# Minibinder interface with Streptomyces ribosomal protein S1

The chemical problem at this site was to fit a helical minibinder against strands and loops that mixed nonpolar side chains with hydroxyl and positively charged groups. Burying such a surface can be favorable, but its polar atoms need partners to replace the water they lose. The target was small subunit ribosomal protein S1 from Streptomyces, possibly just one domain of it. All complexes were modelled, and all binding outcomes were predicted from them rather than measured.

Target sequence: MQNINNLQPGTVCRGVVTAASATILFVDLDGVPGVVTAPNLSWRRFTHPEQVAQIGEEVVAVVLSIDTDRNQVSLSLKELQHDPFVDFAATQLGTTTTGTVDKVTPIGVFLTLQQDISGLLPAADLTGALKSAEIGEEYNVVVSSINLNERRITLAPTG

Starting binder: MKPIDLAIFIVEGALEWVENYPELVPDEFMKNAAKSMIKDFKKMGVLNDELYKILKELEKNEEKTENAKLKERIKLLKKAKKVLEEIKKSQ

Each variant was built on, and compared with, the baseline, meaning the best design up to that point. All mutations were in the binder.

## Helix 1 and the adjoining loop

The first variant combined p.Trp17Tyr and p.Pro26Phe. Trp17, in helix 1, had rested against target Ala38, Pro39 and Phe46, and Pro26, in the loop, against target Arg45. Binding probably improved greatly, and both mutations entered the baseline. Tyr17 kept the same partners, Phe26 spread across target Arg45, Phe46 and Thr47, and binder Met37 met target Ala22. The ring's wider coverage may have helped, but neither mutation was tested alone.

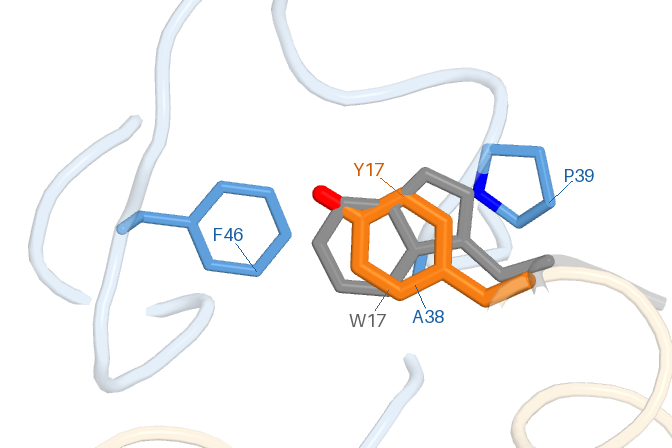
Here p.Trp17Tyr is shown with the old side chain gray, the new one orange, and target Ala38, Pro39 and Phe46 blue. Each close-up shows one of several predicted models, with close polar atoms joined by dashes; some don't hold up in repeat predictions, and the text doesn't count them.

Next, p.Pro22Trp replaced a helix 1 proline with no lasting target contact. It was predicted to enhance affinity and was retained. Trp22 reached target Phe110, suggesting that the large indole buried aromatic surface beyond the proline's reach.

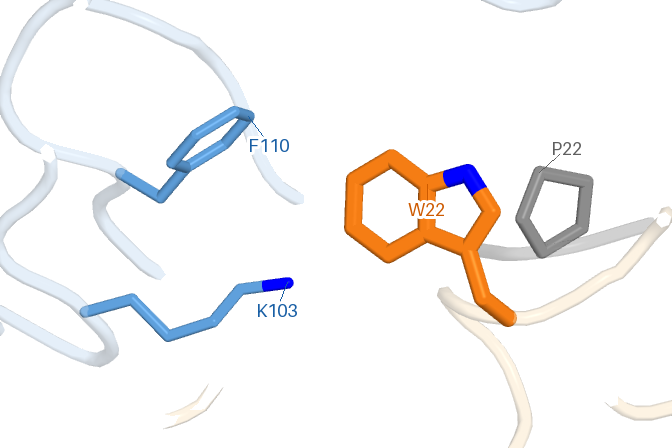
The p.Pro22Trp mutation is shown with target Lys103 and Phe110.

The pair p.Glu23Ser and p.Phe26Tyr altered a helix 1 residue whose backbone hydrogen-bonded to target Arg45, along with the ring covering target Arg45, Phe46 and Thr47. The interface was plausibly much less stable, and the pair was dropped. Both positions kept those contacts. Binder Glu66 gained a salt bridge to target Lys103, while binder Lys69 came near that same positive charge. Repulsion may have contributed, but the contacts did not clearly explain so large a loss.

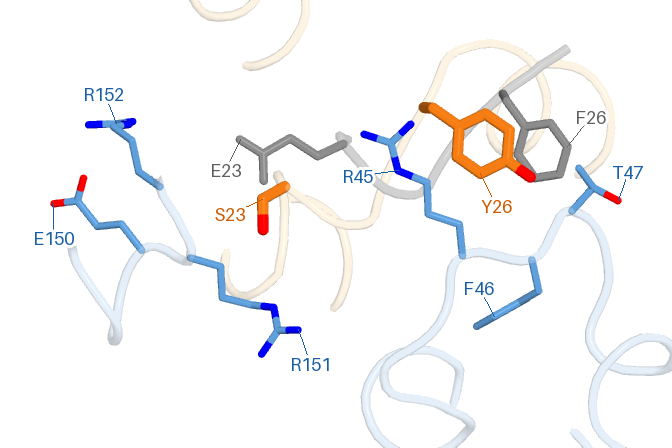
The p.Phe26Tyr and p.Glu23Ser mutations are shown with target Arg45, Phe46, Thr47, Glu150, Arg151 and Arg152.

In helix 1, p.Gly13Gln added a side chain where glycine had only grazed target Thr23. Binding probably improved, and the mutation was kept. Gln13 lay against target Ile24 and Thr37, perhaps filling a gap. Binder Asn32 and Ser36 gained hydrogen bonds to the target backbone at Thr47 and Ala22, respectively, with Ser36 giving up its packing there. Binder Glu23 lost its bond to target Arg45.

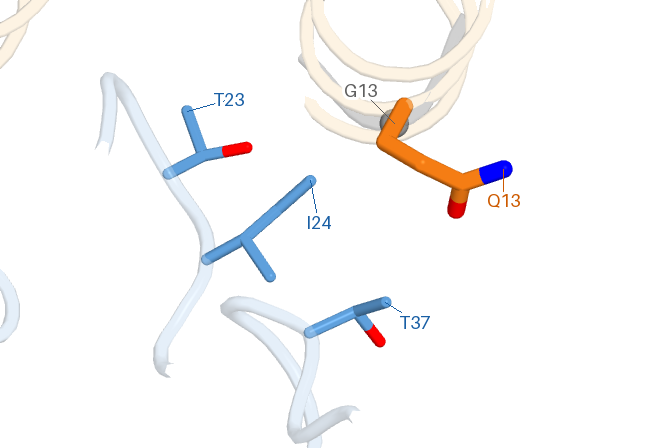
The p.Gly13Gln mutation is shown with target Thr23, Ile24 and Thr37.

## Helix 4 and its surroundings

One variant joined p.Ala14His in helix 1 with p.Glu66Asp in helix 4. Ala14 had brushed target Thr23, and Glu66 had leaned on target Lys103 and formed a salt bridge with it. The pair was predicted to reduce affinity sharply and was discarded. His14 settled against target Thr23, and binder Ile10 reached target Ile24. Asp66 still touched the lysine but lost the salt bridge. Aspartate may have been too short, or histidine too bulky; the effects could not be separated.

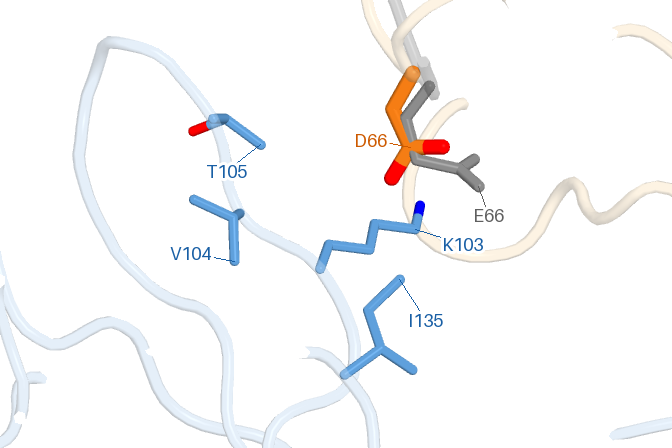
The p.Glu66Asp mutation is shown with target Lys103, Val104, Thr105 and Ile135.

The p.Asn67Gln mutation lengthened a helix 4 amide that sat against target Pro106. The interface was plausibly about as stable as before, so the baseline stood. Gln67 touched the same proline, and the extra methylene apparently added little.

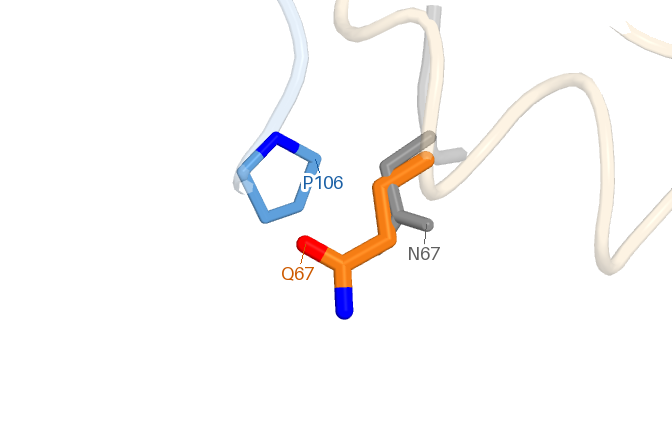
The p.Asn67Gln mutation is shown with target Pro106.

## Helix 2 and the N-terminus

In helix 2, p.Ala33Glu replaced a methyl group facing target Ala22. Binding probably deteriorated, and alanine stayed. Glu33 kept that contact and added hydrogen bonds to the target's Ala22 backbone and His48. These may not have repaid the cost of forcing a larger, charged group into a close space.

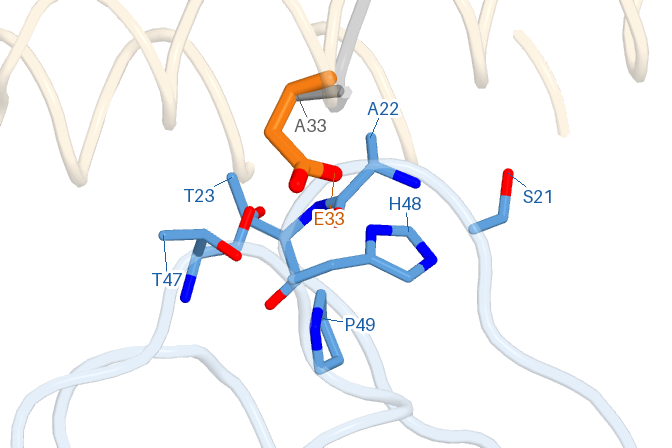
The p.Ala33Glu mutation is shown with target Ser21, Ala22, Thr23, Thr47, His48 and Pro49.

At the N-terminus, p.Met1Gly removed a side chain that touched target Arg70. It was predicted to roughly preserve affinity and was not adopted. Gly1 had no persistent partner, suggesting that the terminal contact mattered little.

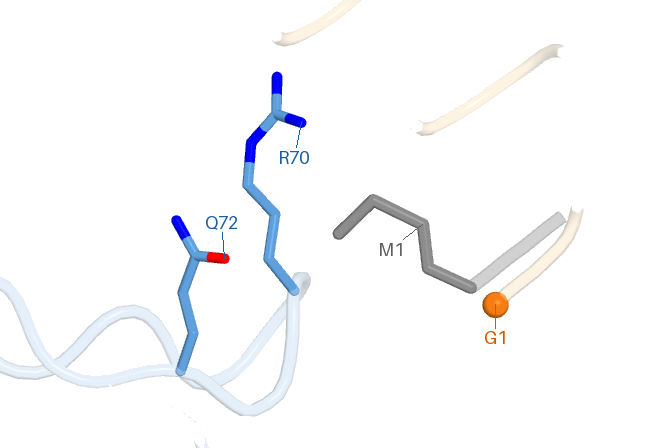
The p.Met1Gly mutation is shown with target Arg70 and Gln72.

Another variant paired p.Ala33Glu with p.Met37Tyr, at helix 2 positions that both touched target Ala22. The interface was plausibly far less stable, and neither mutation was kept. Both new residues met target Ala22, as did binder Ser36, and Glu33 also reached target Thr23. Binder Asp40 lost its hydrogen bond to target Ser21. Since glutamate alone had cost less, tyrosine may have added crowding.

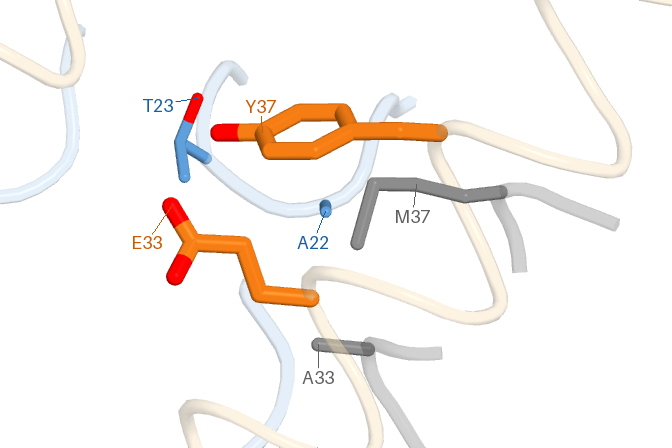
The p.Ala33Glu and p.Met37Tyr mutations are shown with target Ala22 and Thr23.

A single mutation, p.Met37Val, shortened the methionine beside target Ala22. Binding probably persisted almost unchanged, and the baseline kept methionine. Val37 maintained the contact, so a modest aliphatic group seemed sufficient.

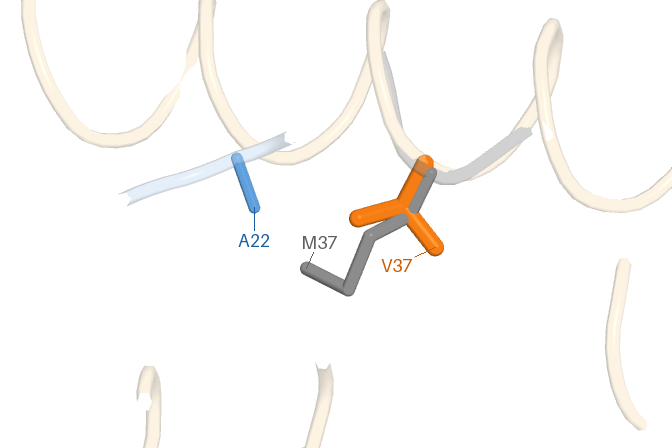
The p.Met37Val mutation is shown with target Ala22.

## Helix faces and loop contacts

The combination of p.Glu23Ile and p.Asn67Met replaced polar residues lying against target Phe110 and Pro106, respectively. It was predicted to enhance affinity, and both mutations were carried forward. Ile23 and Met67 kept the same partners. Nonpolar side chains likely suited these rings better and cost less to desolvate, although the gain could not be assigned to either.

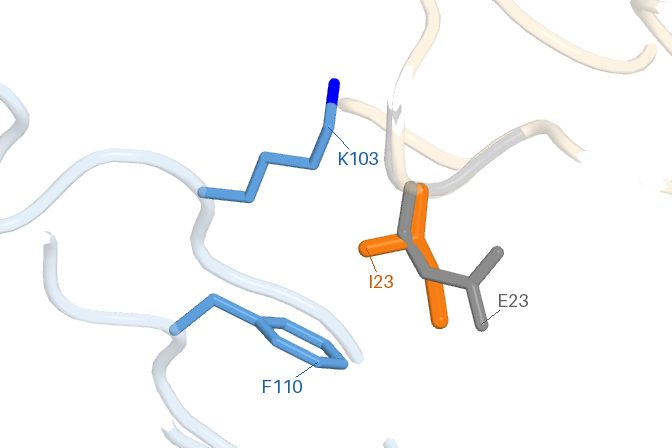
The p.Glu23Ile mutation is shown with target Lys103 and Phe110.

In helix 2, p.Ala33Tyr accompanied p.Ser36Met. Ala33 had touched target Ala22, and Ser36 had hydrogen-bonded to its backbone. The interface was plausibly much less stable, and the pair was set aside. The binder adopted a different pose, with Tyr33 against target Thr23, Ala38 and Pro39, and Met36 against target Ala22 and Thr47. The added bulk may not have fitted the earlier arrangement.

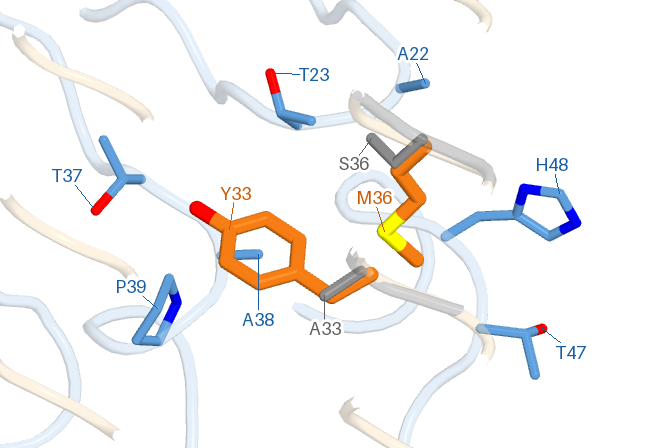
The p.Ser36Met and p.Ala33Tyr mutations are shown with target Ala22, Thr23, Thr37, Ala38, Pro39, Thr47 and His48, the old binder overlaid on the new pose.

The p.Ser36Gln mutation changed only the serine bonded to the backbone of target Ala22. Binding probably stayed about the same, and serine remained. Gln36 traded the hydrogen bond for contact with target Ser21, suggesting that the bond was replaceable.

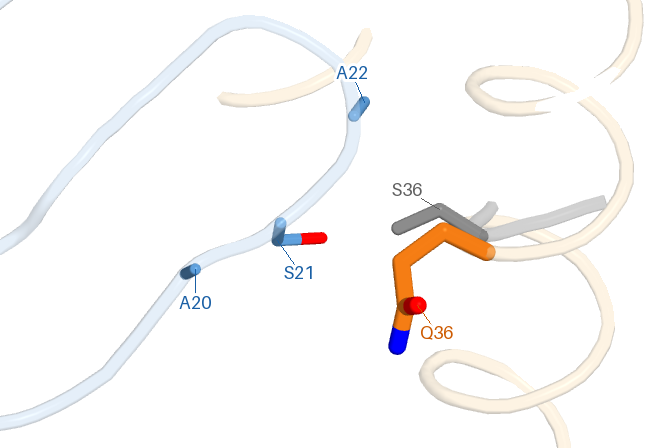
The p.Ser36Gln mutation is shown with target Ala20, Ser21 and Ala22.

Next came p.Leu6Gly with p.Phe26His. Leu6, in helix 1, had touched the target's Phe26, while the binder's own Phe26 had covered target Arg45, Phe46 and Thr47. The pair was predicted to leave affinity similar and was not adopted. Gly6 lost contact, but binder Ile10 took over against target Phe26, and binder Phe29 reached target His48. His26 met target Arg45, Asp102 and Lys103, hydrogen-bonding to the aspartate. These gains may have offset the losses.

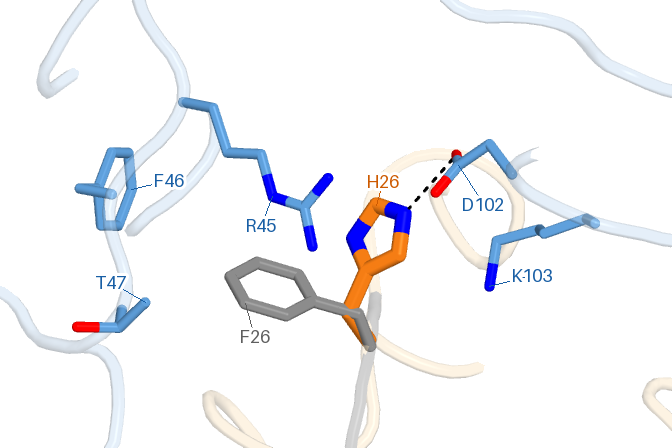
The p.Phe26His mutation is shown with target Arg45, Phe46, Thr47, Asp102 and Lys103.

In the loop, p.Val25Phe was combined with p.Phe26Ser. The Val25 backbone had hydrogen-bonded to target Lys103, and binder Phe26 had lain across target Arg45, Phe46 and Thr47. The interface was plausibly about as stable as before, leaving the baseline unchanged. Phe25 preserved the backbone bond, whereas Ser26 only skimmed target Thr47. The contacts did not explain why losing the ring was tolerated.

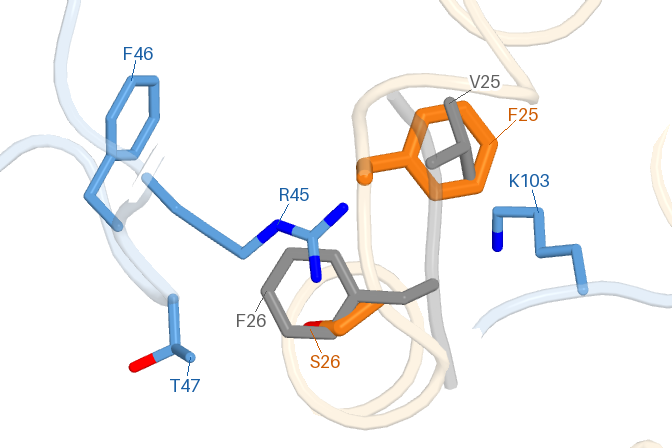
The p.Phe26Ser and p.Val25Phe mutations are shown with target Arg45, Phe46, Thr47 and Lys103.

## The resulting interface

The best design carried p.Gly13Gln, p.Trp17Tyr, p.Pro22Trp, p.Glu23Ile, p.Pro26Phe and p.Asn67Met. It was predicted to bind far better than the start, with a confidently modelled interface.

Final binder: MKPIDLAIFIVEQALEYVENYWILVFDEFMKNAAKSMIKDFKKMGVLNDELYKILKELEKNEEKTEMAKLKERIKLLKKAKKVLEEIKKSQ

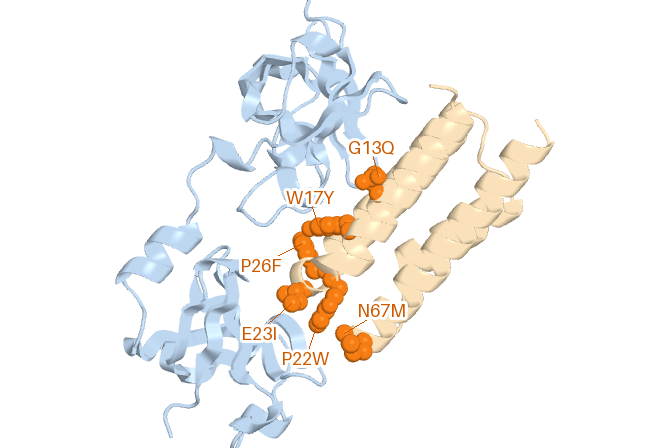
The whole complex is shown with the target pale blue, the binder pale orange and the changed side chains as orange spheres.

The predictions favored broad, largely nonpolar coverage. The best-supported choices were binder Gln13, filling space by target Ile24 and Thr37, and the large aromatic Trp22, which finally rested on target Thr105. Support came only in pairs for nonpolar Ile23 and Met67 against target Phe110 and Pro106, and for aromatic Tyr17 by target Ala38 and Pro39 with binder Phe26 by target Arg45 to Thr47. That last ring was replaceable in some combinations. Binder Phe9, against target Ile24 and Val35, and Phe29, against target Thr23 and Thr47, also formed part of the interface but were never varied.

Near target Ala22, the models favored a small residue at binder position 33, a polar one at 36 and an aliphatic one at 37. They also favored keeping Glu66, long enough to pair with target Lys103. The changes they disfavored were charge or bulk at position 33 and the combinations of Ser23 with Tyr26 and His14 with Asp66.